# Antibody mutations against a nuclease domain-containing protein

The target is a nuclease domain-containing protein from Rhodobacterales.

Target sequence: MSYYNPHLMTKVVSSHIMKAANGKPCTLRIASFYPGHTCSSDDTTVGCHLSAGGKGTSTKETVLAVSFGCKACHDILDGRDWKRTEYIKEKYPMAFMERVLSSLIETQAMLVDDGLIVVPGAKILRSY

Starting antibody Fv, with the heavy and light chains each numbered sequentially: VH: EVQLVQSGAEVKKPGSSVKVSCKASGGSSNWIVDSWVRQAPGQGLEWMGGYFRILGRTNYAQKFQGRVTITADESTSTAYMELSSLRSEDTAVYYCARMTKGYDSGGRFIFPGFSYWGQGTLVTVSS VL: DIQMTQSPSSLSASVGDRVTITCRASQSIGNDLNWYQQKPGKAPKLLIYDASSLQSGVPSRFSGSGSGTDFTLTISSLQPEDFATYYCQQDNPMVFTFGQGTKLEIK

Modelled complex:
């Protein structure tokens, strides 16, 4: 079950935001929860919708809930790598959800840095 | 030990449906996948589909998509496979098979294949 | 669905022989490969899981190797009870597939 009601939310659709993932480091970083498993290379990174992709060929997911996920992490997030997904959800359900939330925050920060998310009137403070 | 006991043999006419049951007894709390595998006379094994317990998802082989339905009743420890629109080519022995959690030397649970199998149910489709 | 191709389809061997059966996946499946033995009229029996891990109660003359796309089952010294049909099976994606089988017959 989704944590939010998509019928009550503004949807933001942007191929530009989804393509911003290309070549970026994986922000999802859930593969390492499985011992000996690790992120794929940065050239596999794509935009990954965090709201479980529902059925509906004409429905696009909002880019407000996206992370940058490498192939390994994306396959785990979507359940295609069922063994890793099942292990992580069984053994680390709370840490998994925290990592996913953190990935959203990190991804939004990168989108701000790239100028793809703008908060009018905001002061941007960078940690070095 | 887990034992899987299947319903008895069936003779069906083309176009009808068959529903085979598989009841588990003993130590079933560790199971993670219940699958259905068939074997036509003189032929190899063919995975039809399975129910993945922790994920709560059922998946089917492409060949059977749309004709097979796999369900489970955890209160009775019974899995079911229903195959519709039967043809003579569906004559086979149908097995249920169960995967349970394994553990490696480091304590990580692992997925050790199907160690428990039912006795098989012969389904004969003839006019 | 991933295709699993076994080789050979059948072979004849004598007690004491070393036997090798191969299995190839149509795409990489890591180590997610199991081996089963089946005798006529019986359900399959798990021998090897995760490409190389020996199932409890299976004799040590059975071994598995390989990763990615190419896998091998080896019987180091064939015994009379080993004459059976052998199947590989992948379980990487949530749609599993078996190889077509290898029938091992007594020479």
């Amino acid at each position: 079950m989704s944590y939010y009601n998509p019928h009550l939310m503004t949807k933001v659709v942007s191929s530009h935001i989804m393509k911003a993932a290309n070549g970026k480091p994986c922000t999802l970083r859930i593969a390492s929860f499985y011992p000996g498993h690790t992120c794929s290379s940065d050239d596999t990174t794509v935009g990954c919708h965090l709201s479980a992709g529902g059925k509906g060929t004409s429905t696009k997911e909002t880019v407000l809930a996206v992370s940058f996920g490498c192939k390994a992490c994306h396959d785990i997030l979507d359940g295609r790598d069922w063994k890793r997904t099942e292990y992580i959800k069984e053994k680390y359900p709370m840490a998994f959800m925290e990592r996913v939330l953190s990935s959203l925050i990190e991804t939004q920060a990168m989108l701000v840095d790239d100028g793809l998310i703008v908060v009018p009137g905001a002061k941007i403070l960078r940690s070095y | 030990e887990v034992q899987l006991v299947q319903s008895g043999a069936e003779v069906k006419k083309p176009g009808s449906s068959v529903k085979v049951s598989c009841k588990a007894s003993g130590g079933s709390s560790n199971w993670i996948v219940d699958s259905w595998v068939r074997q036509a006379p003189g032929q190899g094994l063919e995975w039809m589909g399975g129910y993945f317990r922790i994920l709560g998802r059922t998946n089917y082989a492409q060949k059977f998509q749309g004709r097979v339905t796999i369900t489970a009743d955890e209160s009775t420890s019974t899995a079911y496979m229903e195959l519709s629109s039967l043809r003579s080519e569906d004559t086979a022995v149908y097995y249920c098979a169960r995967m349970t959690k394994g553990y490696d030397s480091g304590g990580r649970f692992i997925f050790p294949g199907f160690s428990y199998w039912g006795q098989g149910t012969l389904v004969t489709v003839s006019s | 669905d991933i295709q699993m191709t076994q080789s050979p389809s059948s072979l004849s061997a004598s007690v004491g022989d070393r036997v090798t059966i191969t299995c190839r996946a149509s795409q990489s499946i890591g180590n997610d490969l199991n081996w089963y033995q089946q005798k006529p009229g019986k359900a399959p029996k798990l021998l090897i899981y995760d490409a190389s891990s020996l199932q409890s109660g299976v004799p040590s003359r059975f071994s598995g190797s390989g990763s990615g796309t190419d896998f091998t089952l080896t019987i180091s010294s064939l015994q009379p009870e080993d004459f059976a049909t052998y199947y590989c099976q992948q379980d990487n994606p949530m749609v599993f597939t078996f190889g077509q089988g290898t029938k091992l017959e007594i020479k």

All structures and binding effects described here are model predictions, and none is an experimental finding.

Design 1. Heavy I54V is predicted to leave binding essentially unchanged. In CDR-H2, heavy Ile54 rests against Glu86, on a helix of the target, and also hydrogen-bonds to it through the backbone. Valine, shorter by one carbon, keeps the side-chain contact and loses the hydrogen bond, which suggests that this bond contributes little. The starting antibody remains the template, the best design so far and the basis for the next mutations.

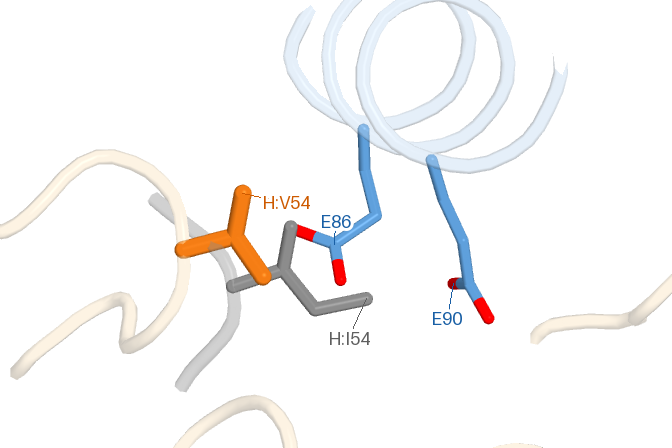
Heavy I54V beside target Glu86 and Glu90, with the old side chain in gray, the new one in orange and target residues in blue. These views use one predicted model apiece and draw its polar contacts as dashes; some don't hold up in repeat predictions, and the text doesn't count them.

Design 2. Heavy I54F + light P93T is favored by the calculation. Heavy Phe54 keeps the isoleucine's interactions with target Glu86 and extends along the helix to Lys89 and Glu90. Although these residues are charged, their side chains have hydrocarbon stems against which a ring can lie. Light residue 93, in CDR-L3, only grazes target Arg80 and Trp82 as either proline or threonine. Elsewhere, light Asp91 gains contact with target Trp82, while heavy Arg108 leaves target Tyr87 and light Asp32 loses its salt bridge to target Arg84. The ring's wider reach is a plausible source of the gain, but the two mutations are not tested apart. Both enter the template.

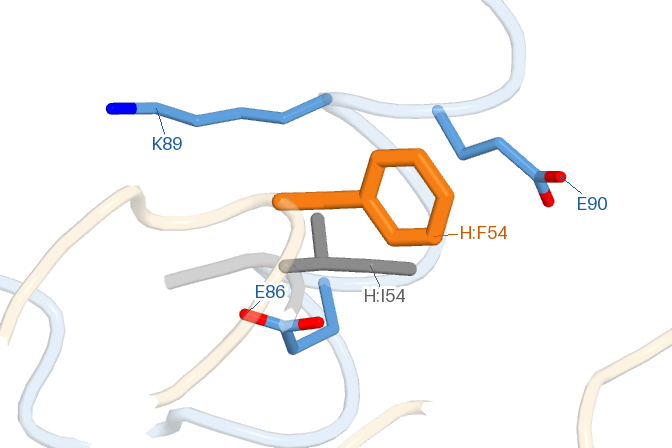
Heavy I54F with target Glu86, Lys89 and Glu90.

Design 3. Heavy R108N + heavy F111L, both in CDR-H3, makes no appreciable difference to predicted binding. Heavy Arg108 touches target Tyr34 and Pro35 and hydrogen-bonds to the Pro35 backbone, whereas asparagine finds no lasting partner. Heavy Leu111 keeps the phenylalanine's contacts with target Lys83 and Glu86 but no longer reaches Trp82. CDR-H2 also loses some hold on the helix, while light Asp32 regains its salt bridge to target Arg84. That bridge may offset the losses, or the lost contacts may be worth little. The template is unchanged.

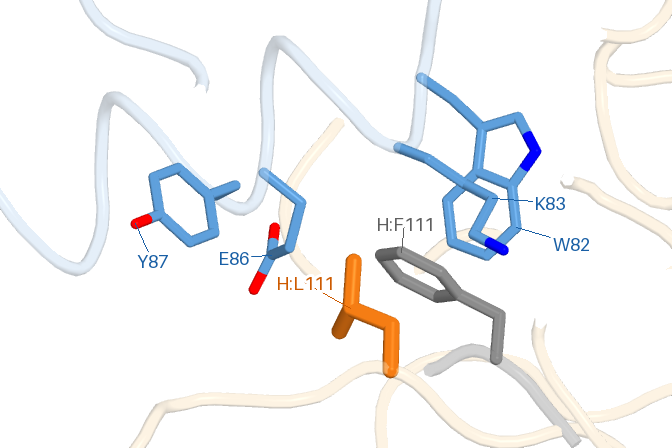
Heavy F111L with target Trp82, Lys83, Glu86 and Tyr87.

Design 4. Heavy F54M is predicted to weaken binding. Methionine still touches target Glu86, but it gives up the backbone hydrogen bond and the contacts with Lys89 and Glu90. Heavy Arg108 also loses its contact with target Tyr34 and its hydrogen bond to Pro35. A flat, rigid ring probably covers this stretch of helix better than a flexible chain does, so the template keeps heavy Phe54.

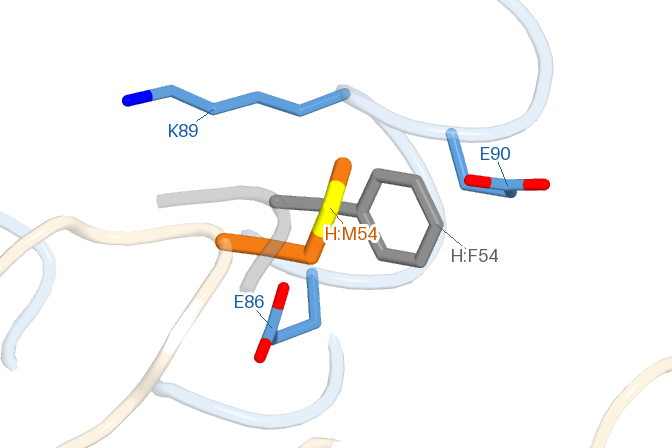
Heavy F54M alongside target Glu86, Lys89 and Glu90.

Design 5. The calculation disfavors heavy K101F. In CDR-H3, heavy Lys101 forms a salt bridge with target Glu90, and phenylalanine can touch the glutamate but cannot answer its charge. The neighboring contacts shift: heavy Tyr103 now meets target Tyr87 and Lys91 and hydrogen-bonds to Glu90, while heavy Arg108 leaves target Pro35 and heavy Phe109 leaves Glu90. The new contacts apparently do not repay the loss of the charge pair and the others. Lysine stays.

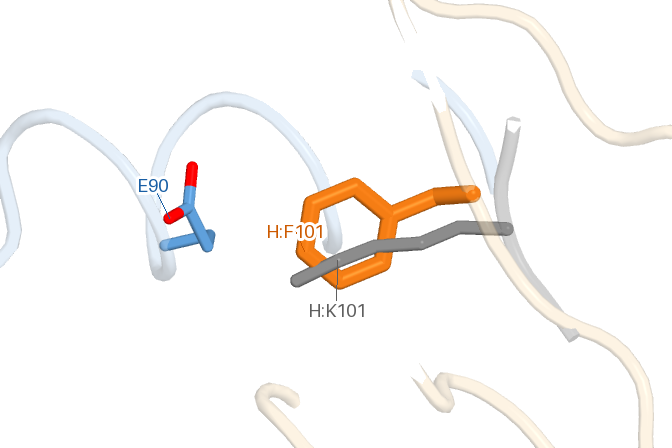
Heavy K101F opposite target Glu90.

Design 6. Heavy L55E is also predicted to weaken binding. Heavy Leu55, in CDR-H2, nestles against target Trp82, Thr85 and Glu86, with a backbone hydrogen bond to the last. Glutamate merely brushes Thr85, Glu86 and Lys89, and light Asp91 loses its side-chain contact with target Trp82 as well. The likely cost is the removal of nonpolar surface beside the tryptophan, compounded by a negative charge near target Glu86. The mutation is dropped.

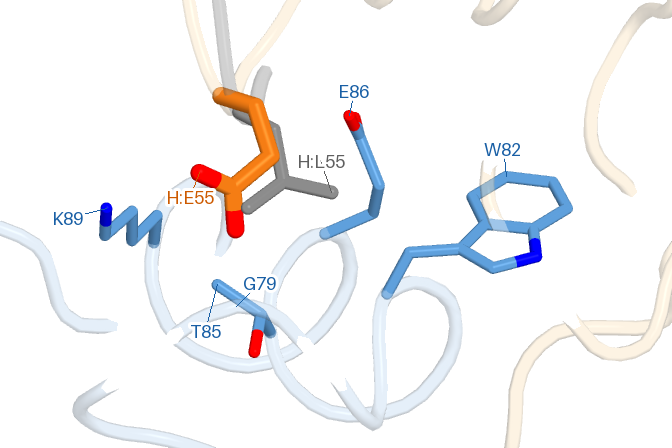
Heavy L55E among target Gly79, Trp82, Thr85, Glu86 and Lys89.

Design 7. Heavy F52Y + light F96Y is disfavored by the calculation. These residues, in CDR-H2 and CDR-L3, lie against target Trp82 both before and after mutation. The only interaction lost is the hydrogen bond from heavy Arg108 to target Pro35, which design 3 also lacks without a net penalty, so the contacts do not explain the result. One possibility is that an added hydroxyl is poorly accommodated in the nonpolar surroundings of the tryptophan. Both phenylalanines remain.

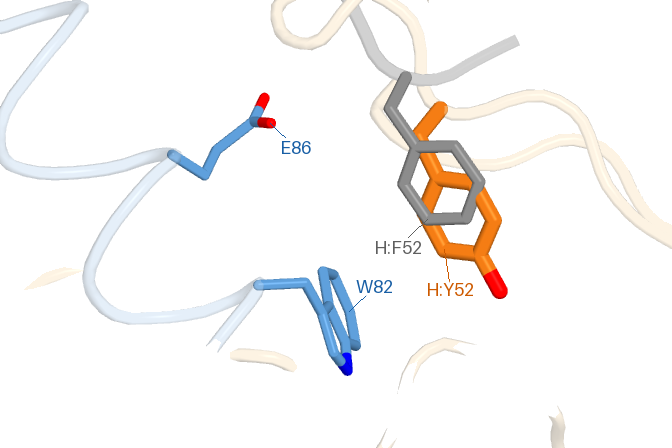
Heavy F52Y with target Trp82 and Glu86.

Design 8. Weaker binding is predicted for light D32T + light D91E. Light Asp32 in CDR-L1 and light Asp91 in CDR-L3 each form a salt bridge with target Lys83. Glutamate at 91 preserves its bridge and the backbone hydrogen bond to target Trp82, and adds close contact with the lysine. Neutral threonine at 32 hardly reaches the lysine. The missing salt bridge is the more evident explanation, although the longer glutamate may carry a cost of its own. The template retains both aspartates.

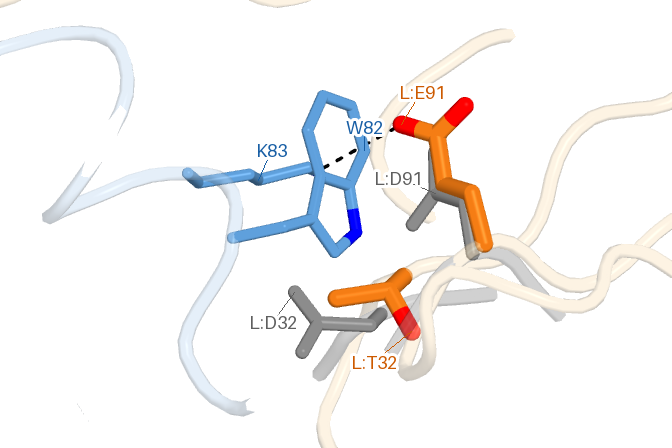
Light D91E and light D32T with target Trp82 and Lys83.

Design 9. Heavy I32A is predicted to weaken binding. Heavy Ile32, in CDR-H1, leans on target Glu86, while alanine makes no persistent contact with the target. The adjacent CDR-H2 shifts too: heavy Phe54 gains target Trp82 but loses Glu90 and its hydrogen bond to Glu86, and heavy Leu55 leaves Trp82. The salt bridge from light Asp32 to target Arg84 returns, without rescuing the design. The isoleucine's bulk may both fill space at the interface and support the neighboring loop, and it is kept.

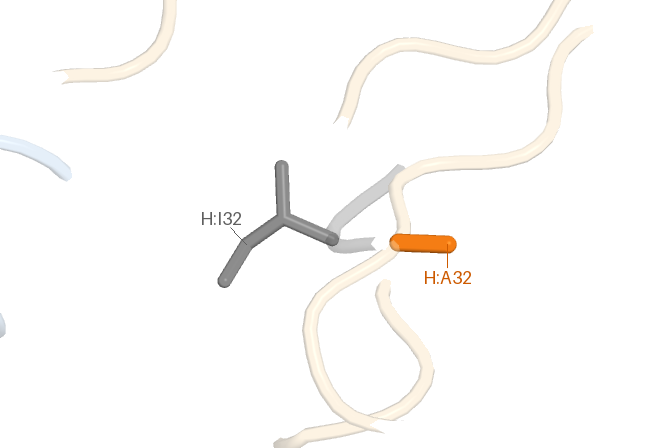
Heavy I32A, with the old binder laid onto the new pose and no target residue close enough to be drawn.

Design 10. Light M94R is predicted to strengthen binding. Light Met94, in CDR-L3, lies against target Trp82. Arginine preserves this contact and adds hydrogen bonds to the backbone of target Asp78 and Gly79, where a helix gives way to a loop. It seems to serve two purposes, offering a long side chain to the tryptophan and a polar tip to the backbone carbonyls, to which methionine cannot donate hydrogen bonds. This design becomes the template.

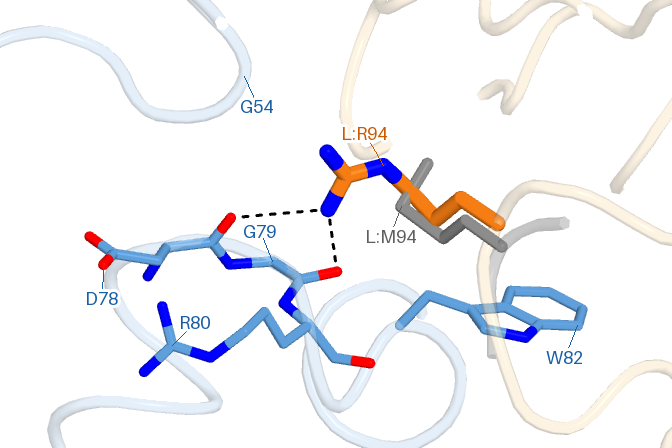
Light M94R with target Gly54, Asp78, Gly79, Arg80 and Trp82.

Design 11. Heavy F54L + heavy Y103N + heavy R108P + heavy F111T is strongly disfavored by the calculation. Heavy Leu54 touches only target Glu86, without the backbone hydrogen bond or the ring's reach to Lys89 and Glu90. None of the new CDR-H3 residues holds a stable contact. Position 103 loses a marginal approach to target Lys91, position 108 loses Tyr34 and Pro35, and position 111 loses Trp82, Lys83 and Glu86. Light Arg94 also loses its hydrogen bond to target Asp78. New contacts from heavy Pro112 and light Asp91 to target Lys83 appear to be poor compensation for so much lost surface, though no single mutation can be blamed. None is carried forward.

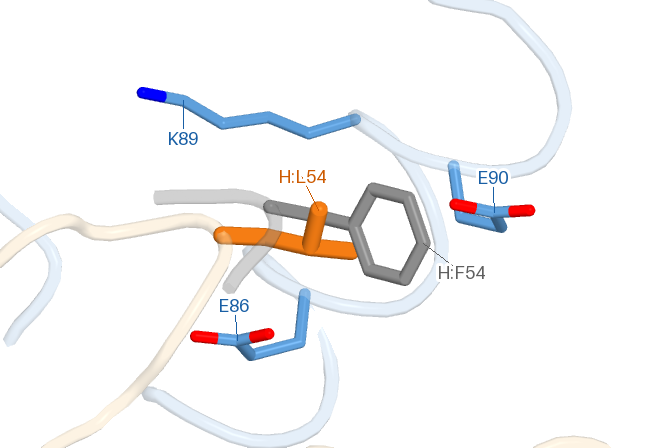
Heavy F54L near target Glu86, Lys89 and Glu90.

Design 12. Heavy M99E + light N92Y is predicted to weaken binding. Heavy Met99, in CDR-H3, is one of the nonpolar residues around target Trp82, and glutamate makes only glancing contact with that ring. Light residue 92, in CDR-L3, stays at the fringe of target Arg80 and Trp82 whether it is asparagine or tyrosine. The contacts point toward the loss of methionine, but this pair alone cannot separate the effects. The template stands.

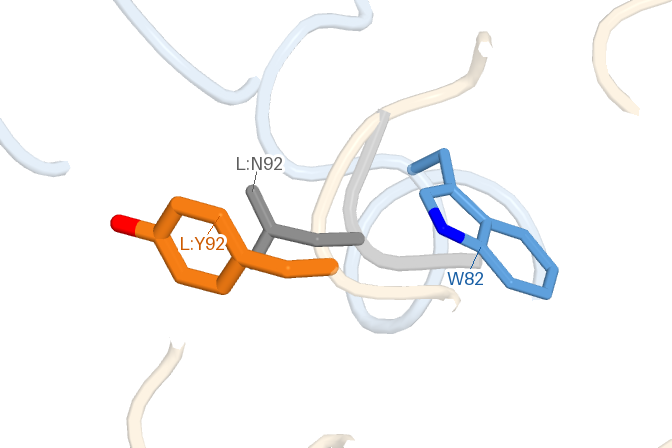
Light N92Y near target Trp82.

Design 13. The calculation disfavors heavy F52Q + heavy F54I + heavy F111T + light D50N. Heavy Gln52 and Thr111 both give up the close contact that phenylalanine makes with target Trp82. The threonine also loses target Glu86, though it still touches Lys83 and now hydrogen-bonds to it. Heavy Ile54 here spans target Glu86, Lys89 and Glu90, without the backbone hydrogen bond. In CDR-L2, light Asn50 lacks the aspartate's charge and its salt bridge to target Lys83. Among other shifts, heavy Ile32 moves from target Glu86 to Trp82, and heavy Arg53 forms a salt bridge with target Glu90. Reduced aromatic cover and the missing charge pair probably outweigh these gains. All four mutations are discarded.

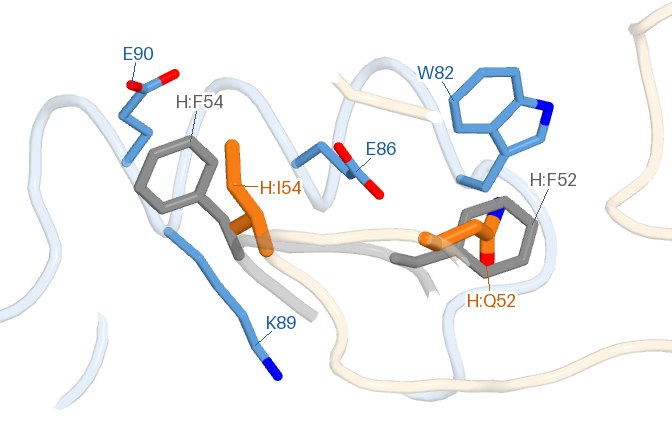
Heavy F54I and heavy F52Q with target Trp82, Glu86, Lys89 and Glu90.

Design 14. Heavy M99E alone is predicted to weaken binding. As in design 12, glutamate only skims target Trp82, where methionine fits closely. The mutation is therefore unfavorable without light N92Y, presumably because it trades a nonpolar contact for a charge that has no partner on the target. Heavy Met99 stays.

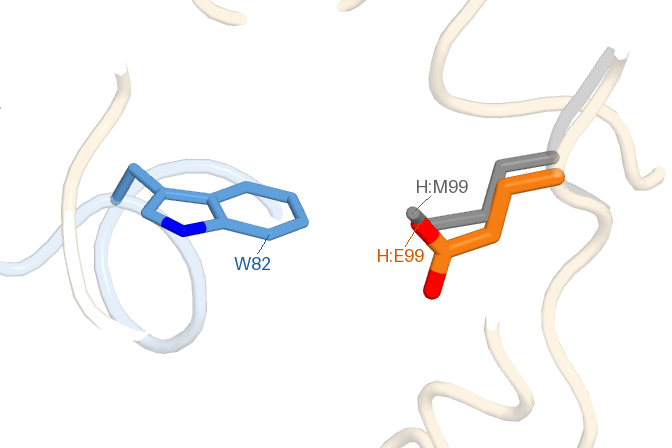
Heavy M99E next to target Trp82.

Design 15. Heavy L55F + heavy R108D + light G30Y + light N92Y is favored by the calculation. Heavy Phe55 keeps the leucine's contacts with target Trp82 and Thr85 but loses those with Glu86. Heavy Asp108 leaves target Tyr34 and Pro35 for the helix, where it touches and hydrogen-bonds to Tyr87 and forms a salt bridge with Lys91, a pairing impossible for arginine. In CDR-L1, light Tyr30 reaches target His37, on a loop that the glycine does not engage. Light Tyr92 hydrogen-bonds to target Asp75 and rests against Asp81. It does neither in design 12, so its role appears to depend on its surroundings. Elsewhere, heavy Ile32 moves from target Glu86 to Trp82, heavy Phe111 gains target Tyr87, and light Asn31 hydrogen-bonds to target Arg84. Hydrogen bonds from heavy Phe54 to target Glu86 and from heavy Arg57 to target Asp78 are lost. The broader interface plausibly accounts for the gain, which belongs to the four mutations as a group. All pass into the template.

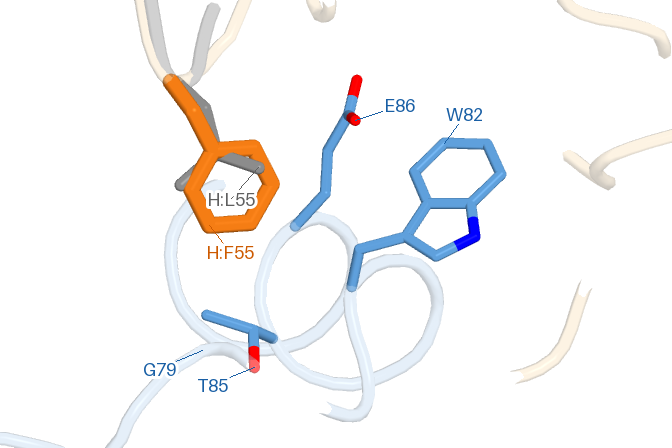
Heavy L55F with target Gly79, Trp82, Thr85 and Glu86, the old binder laid onto the new pose.

Design 16. Light R94F is predicted to weaken binding. In this template, light Arg94 touches target Trp82 and hydrogen-bonds to the backbone of Gly79. Phenylalanine contacts Gly79, Arg80 and Trp82, and heavy Phe55 gains target Glu86, but the hydrogen bond is gone. Since arginine is preferred over both methionine and phenylalanine, its polar tip probably matters more here than extra nonpolar contact. Arginine is retained.

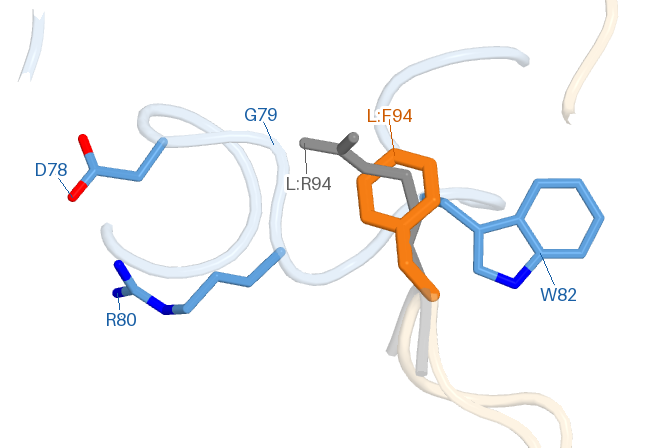
Light R94F with target Asp78, Gly79, Arg80 and Trp82.

The best design overall is design 15, which carries heavy I54F + L55F + R108D and light G30Y + N92Y + P93T + M94R. It is predicted to bind far more strongly than the starting antibody, and its interface is modelled with confidence.

Final sequence: VH: EVQLVQSGAEVKKPGSSVKVSCKASGGSSNWIVDSWVRQAPGQGLEWMGGYFRFFGRTNYAQKFQGRVTITADESTSTAYMELSSLRSEDTAVYYCARMTKGYDSGGDFIFPGFSYWGQGTLVTVSS VL: DIQMTQSPSSLSASVGDRVTITCRASQSIYNDLNWYQQKPGKAPKLLIYDASSLQSGVPSRFSGSGSGTDFTLTISSLQPEDFATYYCQQDYTRVFTFGQGTKLEIK

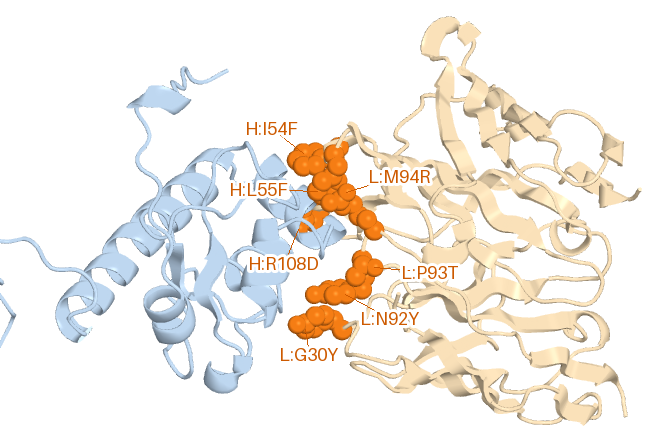
The final complex, with the target in pale blue, the binder in pale orange and the side chains that differ from the start as orange spheres.

The predictions favor a binder that surrounds target Trp82 with nonpolar side chains, here heavy Ile32, Val33, Phe52, Phe55, Met99 and Phe111 and light Phe96. Along the same helix they favor a ring at heavy 54 across target Glu86, Lys89 and Glu90, and the final design lays heavy Phe109 against target Tyr87 and Glu90. Charges are favored where they have partners: light Asp32, Asp50 and Asp91 around target Lys83, and heavy Lys101 opposite target Glu90. Light 94 is best served by arginine, which can touch the tryptophan while donating a hydrogen bond to the target backbone at Gly79. At the edges, heavy Asp108 meets target Tyr87 and Lys91, light Tyr30 meets target His37, and light Tyr92 meets target Asp75 and Asp81, though these are supported only as a set with heavy Phe55.

The calculations argue against glutamate at heavy 55 or 99, alanine at heavy 32, methionine at heavy 54, and phenylalanine in place of heavy Lys101 or light Arg94. With less certainty, because the mutations come in combinations, they also discourage polar replacements for the phenylalanines around target Trp82 and the removal of acidic groups around target Lys83.